The target is a nucleotidyltransferase domain-containing protein from Chloroflexota.

Target sequence: MQKRRTQLEAKFGRAWQVAEQGAALLKSEFGAERVAVFGSLLAPNLFHHRSDVDLAVWGLPEDDYFRAVGRLQSLDGQISVDLVVVEMASPRLQKKIAHEGKLL

Starting nanobody, numbered sequentially along its chain: QVQLQESGGGLVEAGGSLRLSCLGSGLISRFKERGWFRQAPGKEREFVASIATKTGKKNYADSVKGRFTISRDNAKNTVYLQMSSLKPEDTAVYYCAGHSRDRPTVWGQGTQVTVSS

Folding the sequences together gives this model.
Amino acid sequence: MQKRRTQLEAKFGRAWQVAEQGAALLKSEFGAERVAVFGSLLAPNLFHHRSDVDLAVWGLPEDDYFRAVGRLQSLDGQISVDLVVVEMASPRLQKKIAHEGKLL
Amino acid sequence: QVQLQESGGGLVEAGGSLRLSCLGSGLISRFKERGWFRQAPGKEREFVASIATKTGKKNYADSVKGRFTISRDNAKNTVYLQMSSLKPEDTAVYYCAGHSRDRPTVWGQGTQVTVSS
């Protein structure tokens, strides 16, 4: 219905804001080299009310993964963020991010 | 595989102390970082503390700095969270976690900490 679609569109907009805020945070606070978004945020037809923001990061210090996750998850109480360190990801996931991801 | 099991939770008066333990079994040497998160009723799980495997670097959430200390005992495959000066807002289920290359974060089952005023 119209109300449900409008709420999903608003959540999609907030999710993009979280993705951009997360990328800036990772670069400024953690010294990340690059950040990309991937997954359902790039495919609006797959985005739904329980969709996460999927971020890929290059150059995140190895010692800071859990602190970075904590900072990202604090950006919005209703938007979950998953963080993938590309250097540590499987080859399959690295290829997916390289082909489908959008640098921020 | 890898499993994490927390212990040491309980009821404690405000101002008191508790020491949580996180016993690891399996290929825990693959962890790059081990840590603690907590989740209060009706809230999102939040970061508390972590320790890096290679460097030993420790990180803390601002809300617990100066009161909580993370440490490890590699011989016992155990990570600890020493909690001091406990406050009612520290009441939560505490989860230990391990992060490794190419694998999802491993979570323990959680242990309840309740701080009474």

All structures and binding outcomes here are predictions, with no experimental measurement behind them.

The first trial makes the substitution G35D in CDR1, and computed binding goes down sharply. The binder's Gly35 only grazes the target's Phe66, and the variant has no reliable docked position. A charged side chain is probably hard to fit beside that nonpolar ring where glycine had none.

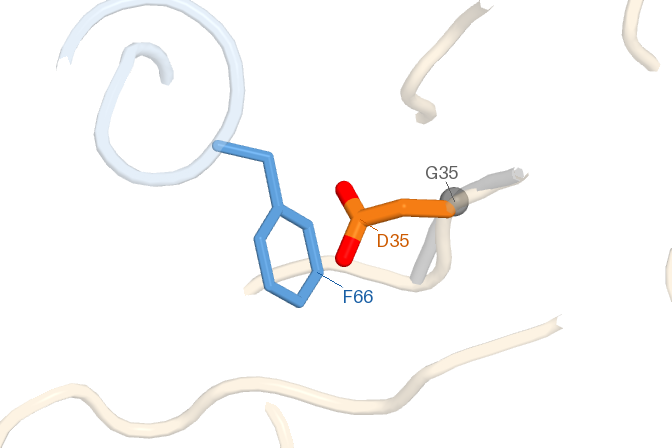
G35D, overlaid on the earlier pose, beside target Phe66, with the old residue in gray, the new in orange and the target in blue. Only one of the repeated predictions is pictured each time, with dashes for its possible hydrogen bonds; the discussion ignores those that don't recur across predictions.

A97F, in CDR3, gives a much poorer predicted binder. The binder's Ala97 rests against target Phe66, whereas with phenylalanine the complex cannot be placed with confidence. The likely cause is crowding, as a second ring would need space that the target's ring already fills.

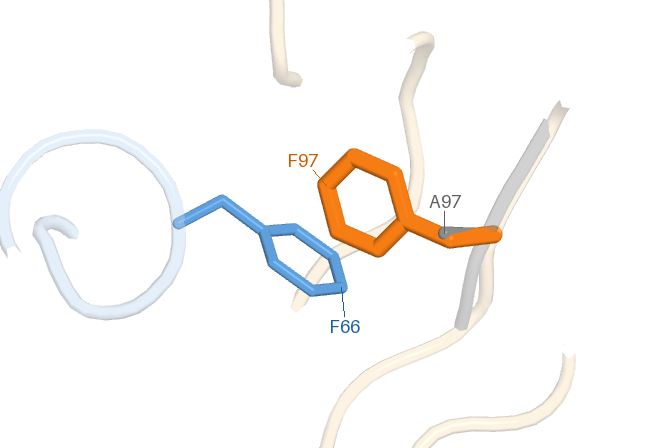
A97F and target Phe66, overlaid on the earlier pose.

With S100R/R101Q, also in CDR3, computed binding goes up. Position 100 just brushes target Met88 as either serine or arginine. At 101, glutamine keeps the packing against Met88, while the hydrogen bond to the target backbone moves from Glu87 to Met88. The shorter, neutral side chain may suit this stretch, although the two effects cannot be separated. The pair is carried forward as the running best.

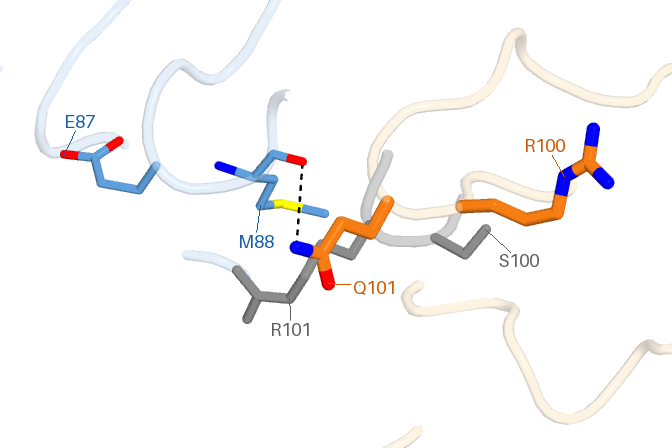
S100R/R101Q with target Glu87 and Met88.

Next comes K57E/D102R, for which computed binding falls steeply. In the running best, Lys57 of CDR2 lies against target Asp63 and forms a salt bridge with Asp64, while Asp102 of CDR3 hydrogen-bonds to the target backbone at Met88 and Ser90. The variant yields no dependable pose. Glutamate facing two aspartates would be repelled, but the charge reversal at 102 could matter as well.

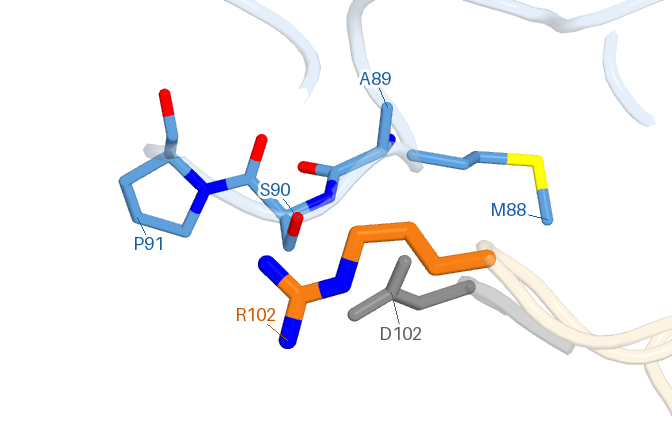
D102R near target Met88 to Pro91, overlaid on the earlier pose.

The CDR2 pair S50Y/N59V makes a far poorer predicted binder. Tyr50 keeps the serine's contact with target Phe66 and adds a hydrogen bond to the backbone of Asp63. Val59, however, makes no lasting contact, whereas Asn59 hydrogen-bonded to target Asp63 and Asp64 and lay against Arg67. The binder shifts, gaining framework contacts with target Gly70 and Ser74 but losing CDR1 contacts with Met88 and the backbone of Tyr65 and Phe66. Both added bulk and lost polar bonds may contribute.

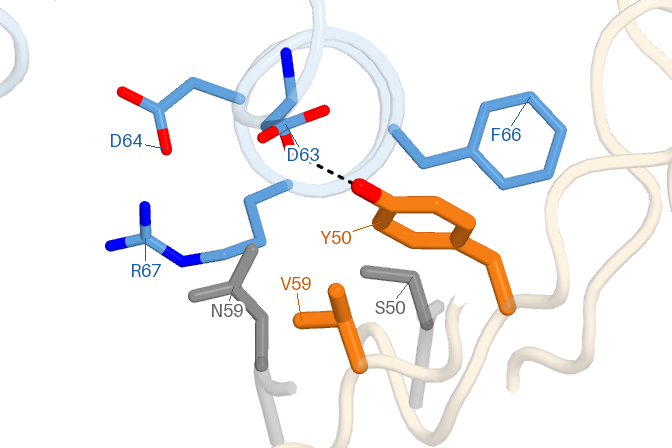
S50Y/N59V with target Asp63, Asp64, Phe66 and Arg67.

When N59D is made alone, computed binding goes down. The aspartate forms a salt bridge with target Arg67 but gives up the hydrogen bonds to Asp63 and Asp64, and the same trade of CDR1 contacts for framework contacts recurs. Asparagine's amide can donate hydrogen bonds, as neither a carboxylate nor a valine side chain can, which probably explains its fit to this acidic patch.

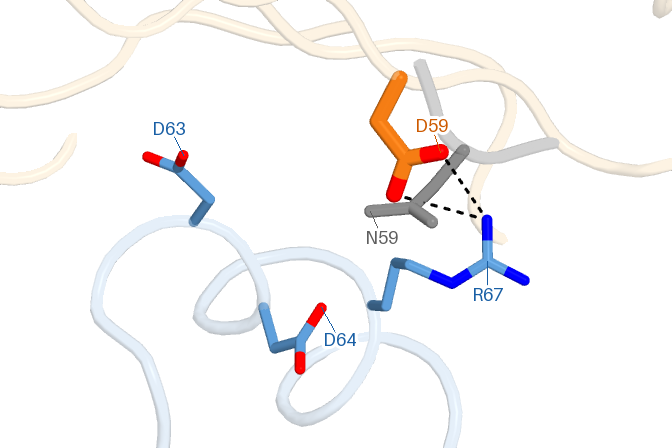
N59D with target Asp63, Asp64 and Arg67.

G35S/T105S, spanning CDR1 and CDR3, lowers computed binding greatly. The binder's Gly35 lightly touches target Phe66 and Thr105 packs against it, but the variant finds no convincing placement. Together with G35D, this suggests little room at position 35, though losing threonine's methyl group may also count.

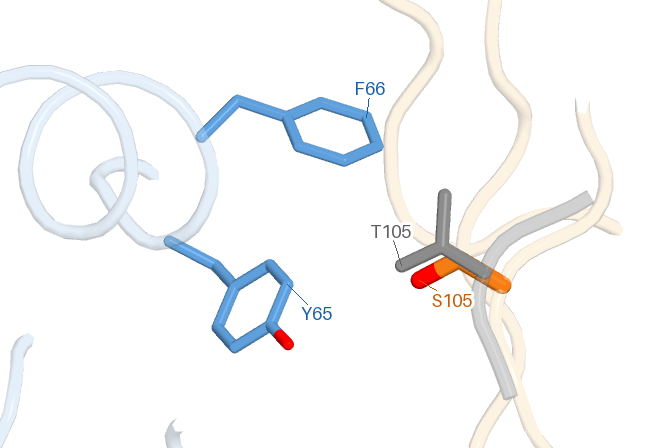
T105S near target Tyr65 and Phe66, overlaid on the earlier pose.

R34P/H99F is a much poorer predicted binder. Arg34 of CDR1 has only marginal contact with target Phe66, while His99 of CDR3 nestles against Tyr65, Phe66 and Met88. With no trustworthy pose for the variant, the cause is uncertain. Proline could distort the backbone next to the binder's Gly35, so the result says little about phenylalanine at 99.

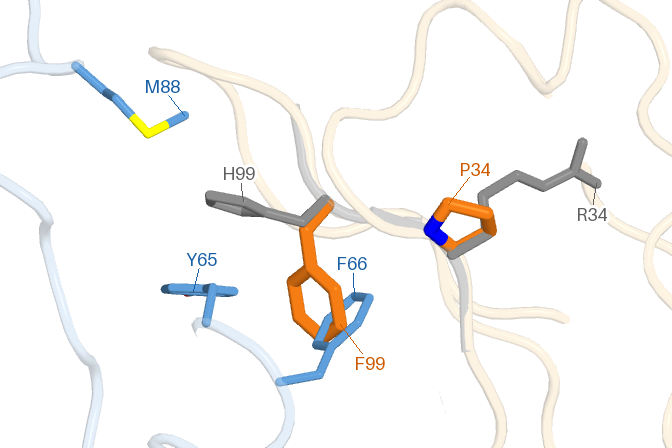
R34P/H99F near target Tyr65, Phe66 and Met88, overlaid on the earlier pose.

For A97W/Q101W, computed binding drops a long way. The variant does not dock reliably, so nothing can be seen to replace the contact of binder Ala97 with target Phe66, or that of binder Gln101 with target Met88. Since phenylalanine alone was costly at 97, the still larger tryptophan there may be explanation enough.

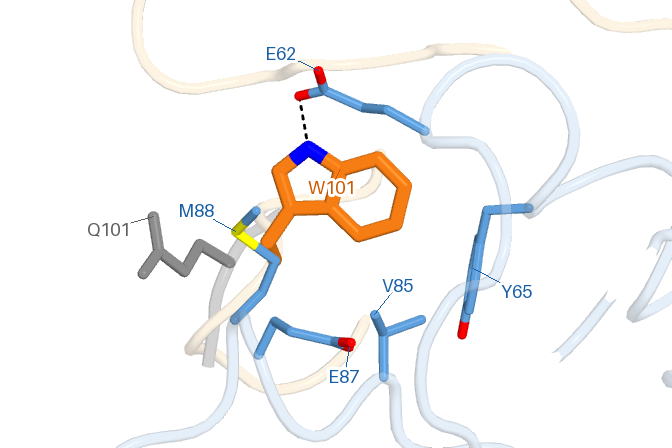
Q101W with target Glu62, Tyr65, Val85, Glu87 and Met88.

S50Y/K57R also sends computed binding sharply down. Tyr50 again touches target Phe66 and hydrogen-bonds to the backbone of Asp63, and Arg57 pairs with Asp63 where lysine paired with Asp64. The binder's Glu33 loses its hydrogen bonds to the backbone of target Tyr65 and Phe66 and ends up near the like-charged Glu62. Both Tyr50 variants fare badly, which suggests that the ring displaces CDR1, although it is never tested alone.

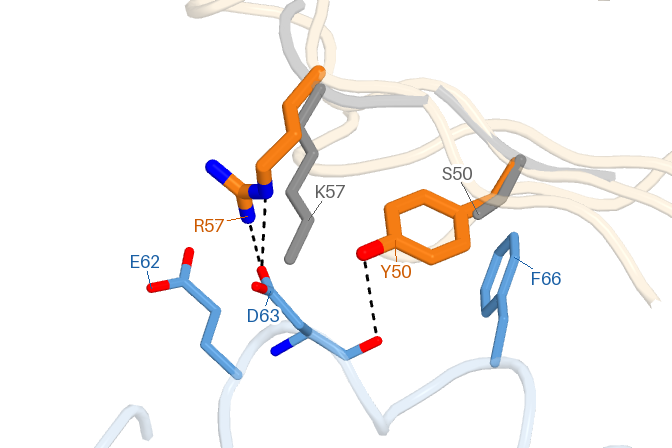
S50Y/K57R with target Glu62, Asp63 and Phe66, the earlier binder overlaid on the new pose.

The single substitution H99Y produces a better predicted binder. Tyrosine lies against the same target residues as histidine, namely Tyr65, Phe66 and Met88, and its larger ring plausibly covers this nonpolar surface more fully. Elsewhere, the binder's Lys32 gains contact with target Glu62, and its Asp102 stops packing against target Ser90. Tyr99 joins the running best.

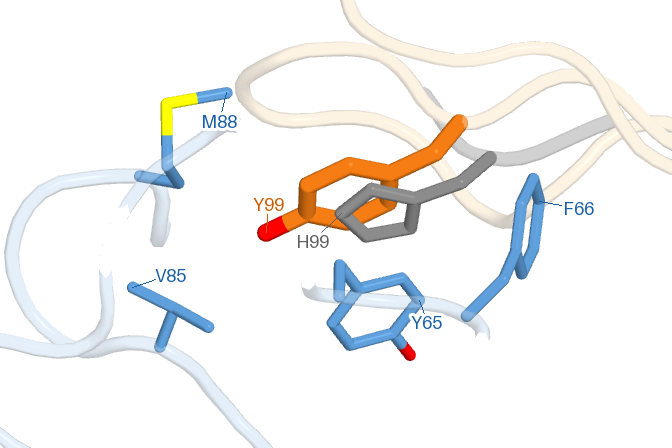
H99Y with target Tyr65, Phe66, Val85 and Met88.

In CDR1, K32L/E33V raises computed binding. Leu32 retains the lysine's contact with target Met88 but not with Glu62. Val33 gives up the glutamate's hydrogen bonds to the target backbone and packs against Glu62 and Phe66. The binder's Glu44 and Ser50 gain hydrogen bonds to target Ser74 and the Asp63 backbone respectively, and its Ala52 reaches Glu62, while its Thr55 lets go of Asp63. Nonpolar side chains may suit Met88 and Phe66, and removing an acid near Glu62 may help, but neither substitution can be credited alone. Both are kept.

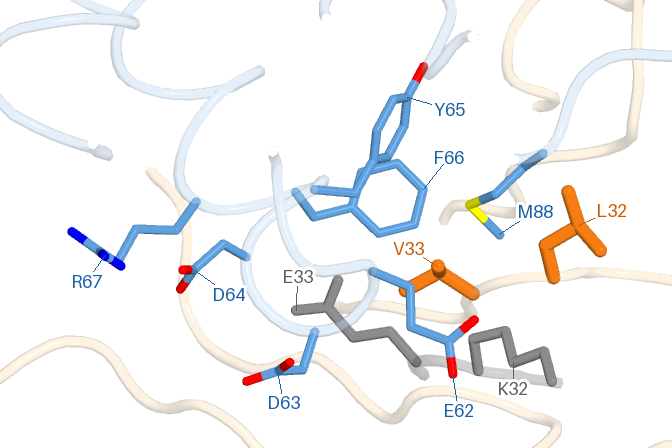
K32L/E33V with target Glu62 to Arg67 and Met88.

K58T, in CDR2, leaves computed binding about level. The lysine has no persistent target contact and the threonine merely skims target Asp63, so the position seems peripheral. The running best keeps Lys58.

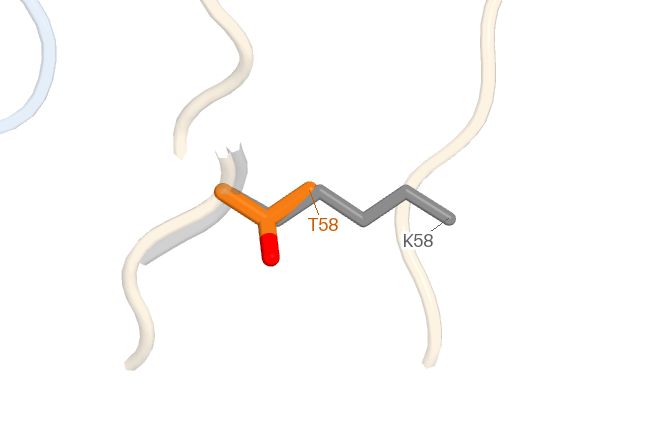
Close-up of K58T, with no target residue near enough to be drawn.

With V33L/K57N, the design becomes a poorer predicted binder. Leu33 still touches target Phe66 but exchanges Glu62 for Tyr65. Asn57 offers only a hydrogen bond to target Asp63, with which Lys57 now forms its salt bridge in the running best. The recently gained contacts of binder Glu44, Ser50 and Ala52 disappear. The lost charge, the longer side chain at 33, or both could be responsible.

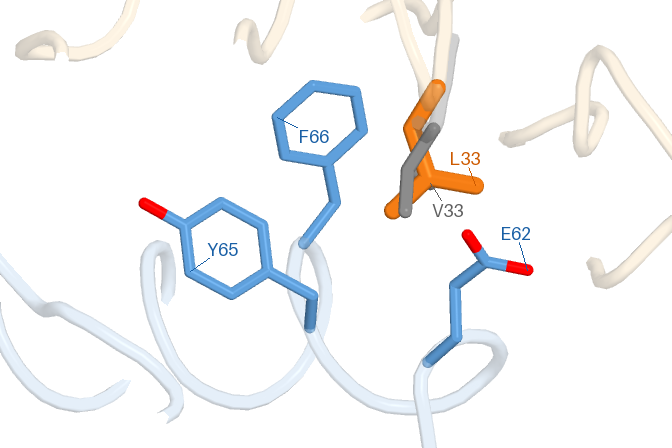
V33L with target Glu62, Tyr65 and Phe66.

Computed binding is essentially unchanged by T55S, in CDR2. Threonine scarcely reaches target Glu62, whereas serine hydrogen-bonds to it. Such a bond may gain little if it only replaces one to water, and Thr55 stays.

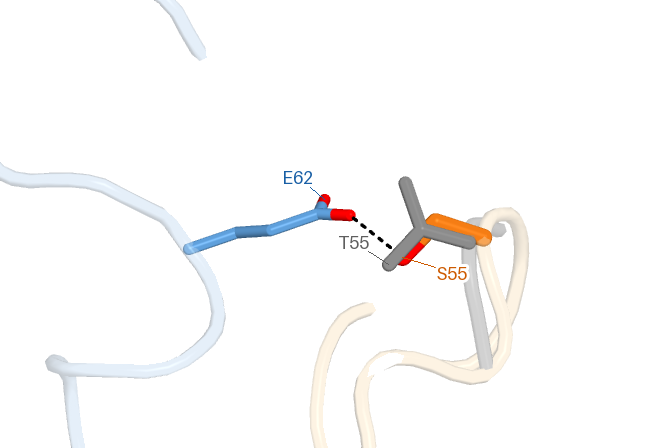
T55S with target Glu62.

P104S, in CDR3, gives neither a better nor a poorer predicted binder. Both residues make only glancing contact with target Asp82, consistent with a tolerant site at the rim. The substitution is not adopted.

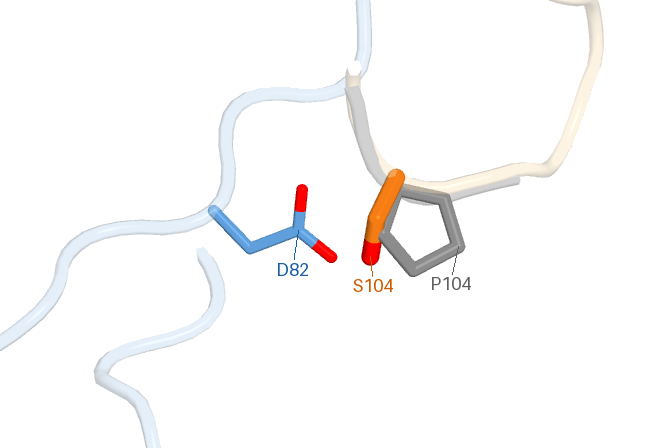
P104S with target Asp82.

Under L32E/T105S, computed binding goes down. Glu32 still lies against target Met88 but brings a negative charge close to Glu62, while Ser105 preserves the threonine's contact with target Phe66. Repulsion is the more evident explanation, though the smaller side chain at 105 may pack less well.

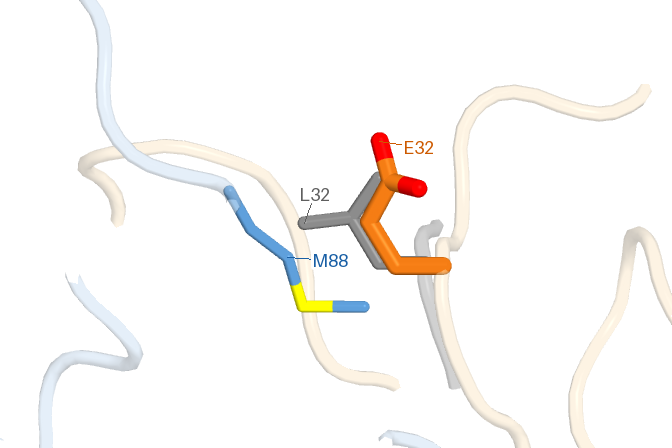
L32E with target Met88.

The best design overall carries K32L/E33V/H99Y/S100R/R101Q. It is a far better predicted binder than the starting nanobody, and its interface is modelled with confidence.

Final sequence: QVQLQESGGGLVEAGGSLRLSCLGSGLISRFLVRGWFRQAPGKEREFVASIATKTGKKNYADSVKGRFTISRDNAKNTVYLQMSSLKPEDTAVYYCAGYRQDRPTVWGQGTQVTVSS

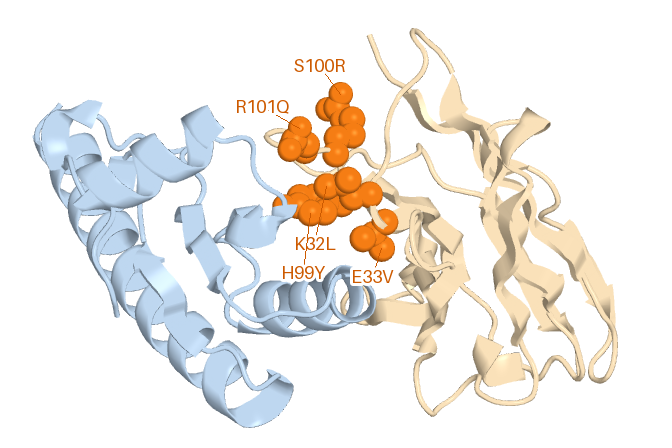
The final complex, with the target in pale blue, the binder in pale orange and the side chains that differ from the start as orange spheres.

The predictions favor a binder that encloses the target's helical Phe66 without crowding it. Val33, Phe37, Phe47, Ser50, Ala97, Tyr99 and Thr105 of the binder all meet this ring. Positions 35 and 97, and probably 50, are best kept small, whereas 99 benefits from tyrosine, which in the final model also hydrogen-bonds to the backbone of target Val85. In CDR1, the favored pairing is nonpolar, with Leu32 against target Met88 and Val33 against Glu62 and Phe66.

Around this core, the target's acidic Glu62, Asp63 and Asp64 appear to want a positive charge at binder position 57 and a hydrogen-bond donor at 59, supplied by lysine and asparagine. The target's stretch from Met88 to Ser90 is met by the polar side chains of binder Gln101 and Asp102, while binder positions 55, 58 and 104 tolerate the modest changes tried. The predictions argue against acids at 32, 35, 57 or 59 and large rings at 50 or 97, and counsel caution with proline at 34, bearing in mind that several of these were tested only in pairs.